User: How does this starting nanobody sit on its target, the sulfurtransferase complex subunit TusD from Moraxellaceae?

Target: MIFVLLITAPPAHASAWHAYYFAESALAQGHHIKPFFYGDGVGIANRLLCPAQDEISLAQLWCNLADIHGFELPVCVAAALRRGICDADNAHRHHLTGDNLDSHFVLAGLGVLTEGLMTADRVLSFVGDSST

Starting design: QLQLVESGGGLVQAGGSLRLSCTASGSISGMGWFRQGPGKEREFVAYIIVSNGITYYADSVKGRFTISRDNAKNTLYLQMNSLKSEDTAVYYCAAKPAGSYTYEKVWGKGTRVTVSS

Model: All structures and binding outcomes here are computed, with no experiment behind them. Numbering is sequential along each chain, not by an antibody scheme.

The binder sits mainly against one target helix. Its Phe34, Phe44, Tyr47 and Tyr56 surround target Ile68, while its Ile49 and Tyr56 meet target Asn64. Binder Lys96 forms a salt bridge with target Asp67, and binder Lys105 hydrogen-bonds to the backbone of target Asp67 and Ile68. This design is our first reference, meaning the best so far.

User: Binder Tyr103 rests against target Ala66, Asp67 and His104, and hydrogen-bonds to the His104 backbone. Following Y103K, how does predicted binding compare with the reference?

Model: It is predicted to bind far worse, and no reliable pose emerges. A flexible, charged lysine probably cannot replace the ring's flat packing surface.

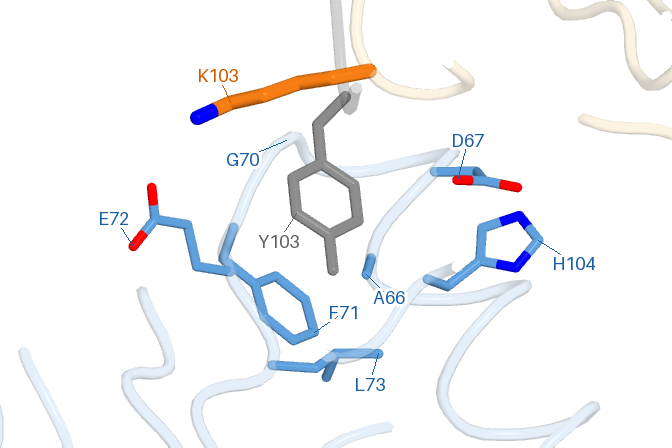
Y103K overlaid on the reference pose, with the old side chain gray, the new one orange, and target residues including Ala66, Asp67 and His104 blue. Throughout, dashed lines are the polar contacts of just the one model drawn; the discussion ignores those that don't recur across predictions.

User: Binder Ile49 lies against target Asn64. True or false: I49V weakens predicted binding.

Model: True, predicted binding becomes much weaker, and the binder's placement is uncertain. Valine is only one carbon smaller, which suggests a closely fitted spot.

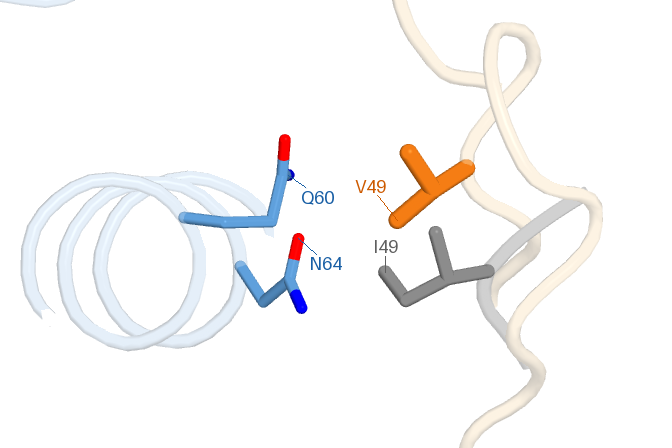
I49V beside target Gln60 and Asn64.

User: Binder Tyr101 leans on target Ser103. Is the Y101R design expected to bind more tightly than the reference?

Model: Yes, it is expected to bind much more tightly, and it becomes the reference. Arg101 only grazes Ser103, so that contact does not explain the gain. In this design, binder Tyr103 lies against target Gly70 and Phe71, so the loop may settle differently.

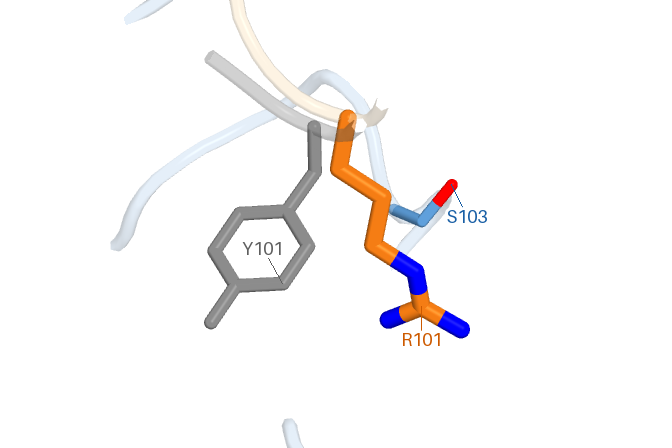
Y101R beside target Ser103.

User: Binder Tyr47 contacts target Ile68. Is my colleague right that Y47Q lowers predicted affinity?

Model: Yes, predicted affinity falls sharply, with no dependable pose. Polar glutamine probably covers the hydrophobic Ile68 less well than an aromatic ring does.

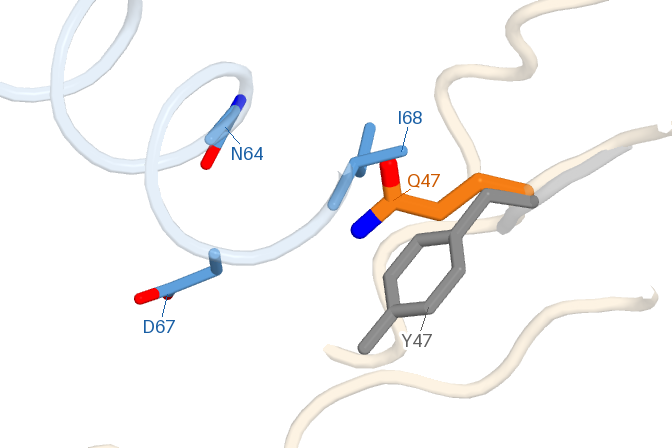
Y47Q overlaid on the reference pose, near target Asn64, Asp67 and Ile68.

User: Binder Tyr56 hydrogen-bonds to target Asn64 and touches it, Leu65 and Ile68, while binder Arg101 grazes target Ser103. How does Y56F+R101N compare with the reference?

Model: Its modelled binding is far worse, and its contacts cannot be assigned. Phenylalanine has no hydroxyl for hydrogen bonding, and asparagine lacks arginine's length and charge. Either substitution could be responsible.

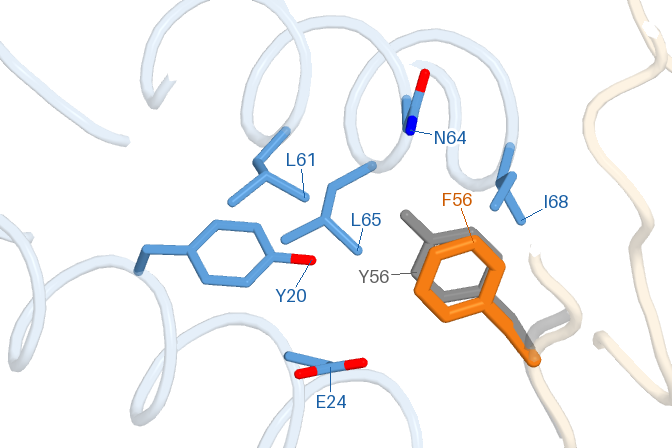
Y56F overlaid on the reference pose, near target Asn64, Leu65 and Ile68.

User: Take binder Arg101 alone, with its light touch on target Ser103. True or false: R101S makes a weaker binder in the predictions.

Model: True, it is predicted to be far weaker, with no settled pose. Arginine outperforms both bulky tyrosine and small serine, so its charge or its effect on the loop may matter more than direct contact.

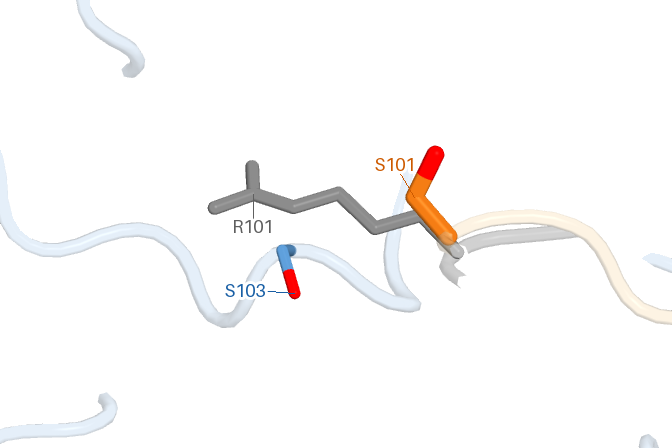
R101S beside target Ser103.

User: Binder Tyr103 currently rests on target Gly70 and Phe71. Does Y103F tighten predicted binding?

Model: No, predicted binding is essentially unchanged, so the reference keeps tyrosine. Phe103 meets the same residues, suggesting that the hydroxyl adds little in this arrangement.

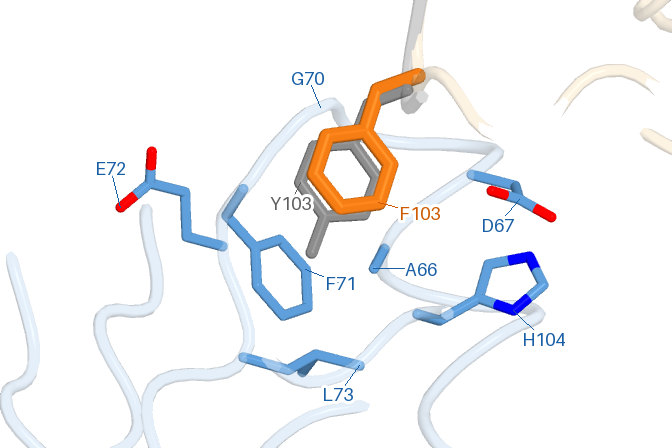
Y103F among target residues including Gly70 and Phe71.

User: Binder Lys96 lies along target Asp67, forms a salt bridge with it and hydrogen-bonds to target His104. Binder Tyr103 touches target Gly70 and Phe71. My colleague expects K96R+Y103T to bind more poorly. Do the predictions agree?

Model: Yes, by a wide margin. Arg96 keeps the salt bridge but loses the His104 hydrogen bond, and Thr103 only skims target Ala66, Asp67 and Gly70. The lost bond and the lost ring may both contribute.

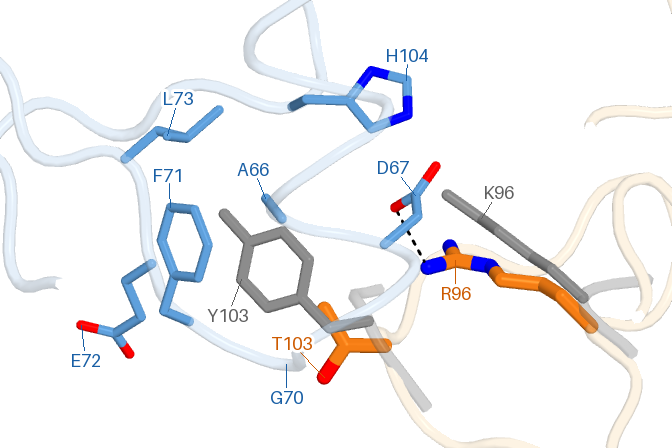
K96R+Y103T near target Ala66, Asp67, Gly70 and His104.

User: Returning to binder Ile49, against target Asn64, how does I49L compare with the reference?

Model: It is predicted to bind far worse and cannot be placed reliably. Leucine matches isoleucine in size but branches farther from the backbone, so shape seems to matter as well as bulk.

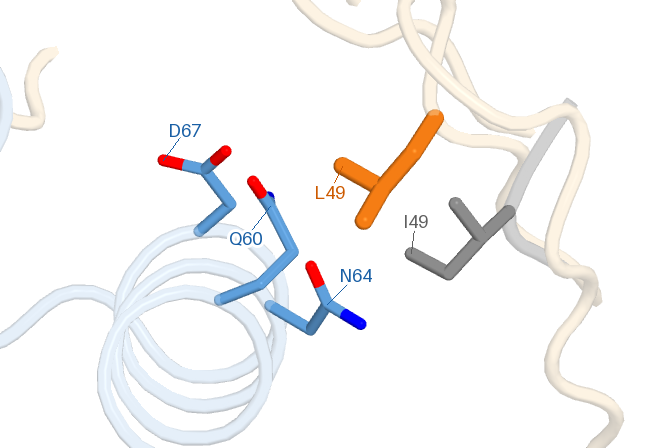
I49L beside target Gln60, Asn64 and Asp67.

User: Binder Ile49 contacts target Asn64, and binder Asn52 brushes target Ile56. True or false: I49S+N52F weakens modelled binding.

Model: True, modelled binding is much weaker, without a trustworthy pose. Losing Ile49 could be enough, given the valine and leucine results, so the effect of Phe52 remains unknown.

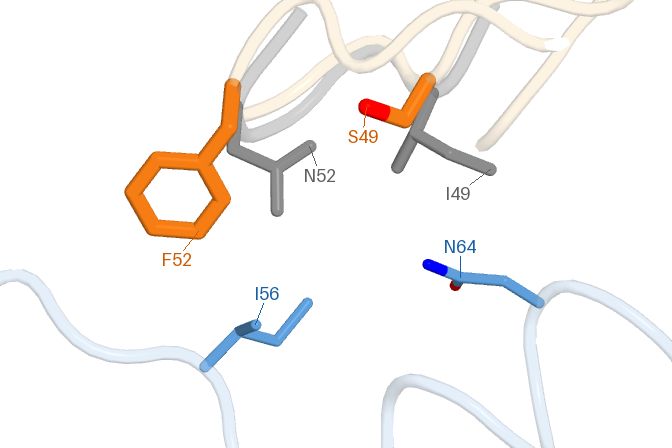
I49S+N52F overlaid on the reference pose, near target Ile56 and Asn64.

User: Binder Ser100 has no consistent target contact, while binder Tyr103 meets target Gly70 and Phe71. Is S100Y+Y103H predicted to bind more tightly?

Model: No, predicted binding is far weaker, and the pose is unresolved. A bulky residue at 100 might disturb the loop, but this design cannot separate the two substitutions.

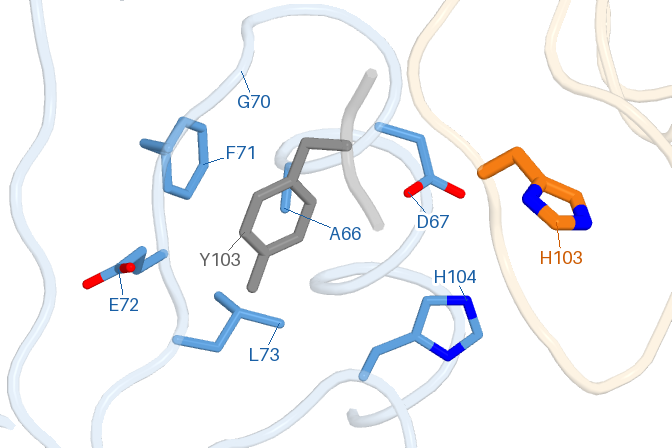
Y103H overlaid on the reference pose, near target Asp67, Gly70, Phe71 and His104.

User: Binder Ile49 and Tyr56 both touch target Asn64, with Tyr56 also hydrogen-bonding to it and reaching target Leu65 and Ile68. Is my colleague right to expect poorer binding from I49S+Y56S?

Model: Yes, computed binding is far poorer, with no clear placement. Two small serines probably leave much of this helix face uncovered.

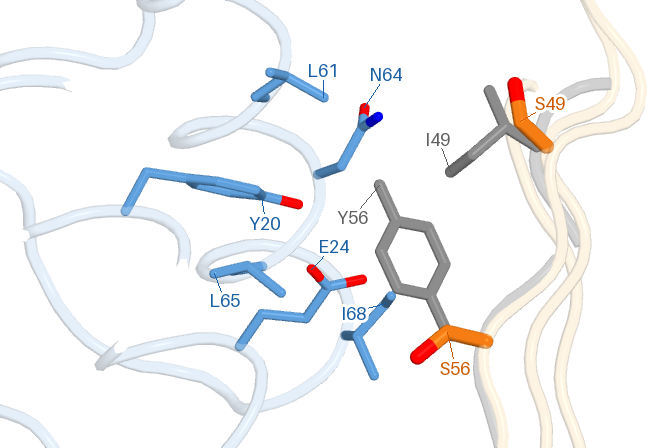
I49S+Y56S overlaid on the reference pose, near target Asn64, Leu65 and Ile68.

User: In the reference, binder Ile49 sits on target Asn64, and binder Ile54 just reaches target Ile56. How does binding compare after I49Q+I54V?

Model: It is predicted to be far worse, with no reliable contacts to inspect. Polar glutamine at the sensitive position 49 is the likelier cause, although the shorter Val54 may contribute.

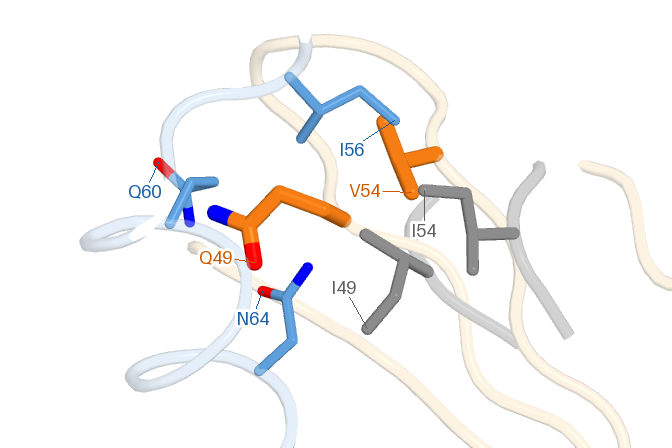
I49Q+I54V beside target Ile56, Gln60 and Asn64.

User: Binder Ile54 grazes target Ile56, and binder Tyr103 rests on target Gly70 and Phe71. True or false: I54L+Y103H weakens predicted binding.

Model: False, it is predicted to bind more strongly and becomes the reference, with Arg101 retained. His103 nestles against target Ala66, Asp67 and His104, hydrogen-bonding to Asp67 and the His104 backbone. Leu54 lightly touches target Ile56, Leu61 and Asn64, and binder Tyr56 gains contact with target Glu24.

A compact ring with polar nitrogens plausibly suits the site beside Asp67. However, His103 fares badly alongside S100Y, so its value may depend on context, and neither substitution here can take the credit alone.

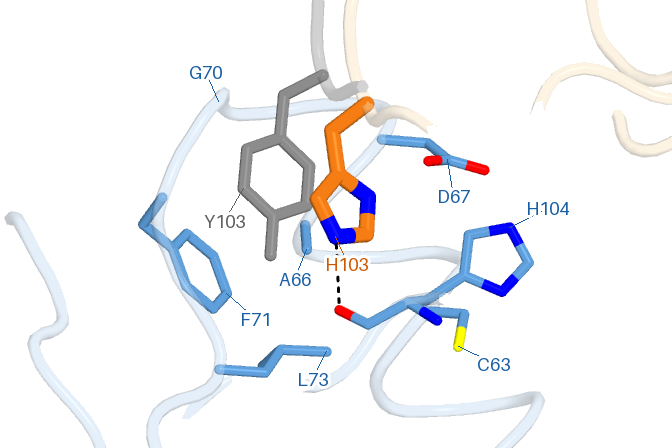
Y103H among target residues including Ala66, Asp67 and His104.

User: Binder Tyr47 still lies against target Ile68. Is Y47F expected to bind more tightly than this reference?

Model: No, expected binding is far weaker, and no convincing pose is found. With glutamine also faring poorly, both ring and hydroxyl seem to matter, although the Ile68 contact does not explain the need for a hydroxyl.

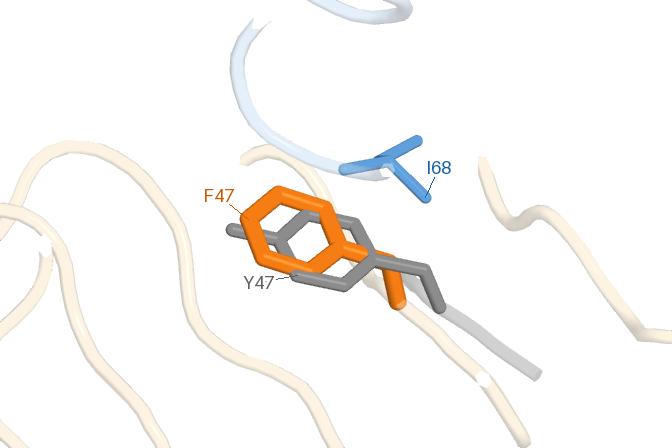
Y47F beside target Ile68.

User: Binder Asn52 makes only glancing contact with target Ile56. My colleague thinks N52S lowers predicted affinity. Is that so?

Model: No, predicted affinity is comparable, and the reference keeps Asn52. Binder Ser52 and Leu54 both sit more firmly against target Ile56, but closer packing at this edge seems to bring no net benefit.

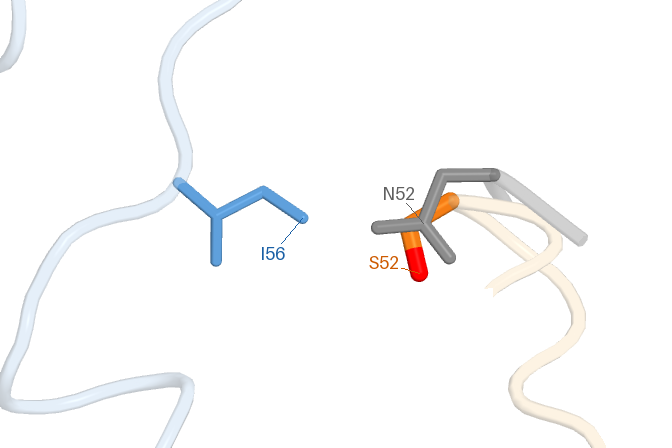
N52S beside target Ile56.

User: Which design is best overall?

Model: The design carrying I54L+Y101R+Y103H is predicted to bind far better than the start, and its interface is modelled with confidence.

Its sequence is: QLQLVESGGGLVQAGGSLRLSCTASGSISGMGWFRQGPGKEREFVAYIIVSNGLTYYADSVKGRFTISRDNAKNTLYLQMNSLKSEDTAVYYCAAKPAGSRTHEKVWGKGTRVTVSS

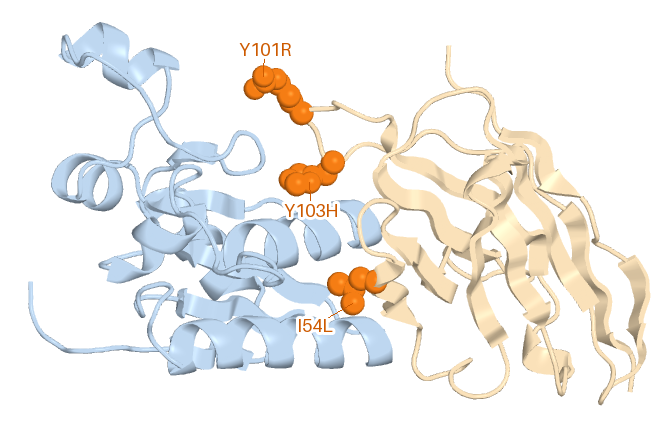
The whole final complex, with the target pale blue, the binder pale orange, and the I54L, Y101R and Y103H side chains as orange spheres.

User: What does this target want from a binder?

Model: The predictions favor an aromatic cluster around target Ile68, supplied by binder Phe34, Phe44, Tyr47 and Tyr56. Against target Asn64, they favor isoleucine at binder position 49, alongside the hydrogen-bonding Tyr56.

Around target Asp67, the favored design offers polar partners: binder Lys96 for the salt bridge and a hydrogen bond to target His104, and binder Lys105 for the target backbone. Binder Asp59 adds a backbone hydrogen bond to target Ala28. The roles of binder Phe34, Phe44, Asp59 and Lys105 rest on modelled contacts alone, since none is varied.

In the binder's long loop, the predictions favor arginine at 101, despite its scant contact, and a ring at 103. Tyrosine and phenylalanine perform alike there, while histidine paired with Leu54 does best. Position 52 accepts asparagine or serine.

They argue against replacing binder Ile49 or Tyr47, even with close relatives, and against serine at 101 or lysine at 103. Replacing binder Tyr56 or Lys96, or putting tyrosine at 100, also looks risky, though that evidence comes only from paired substitutions.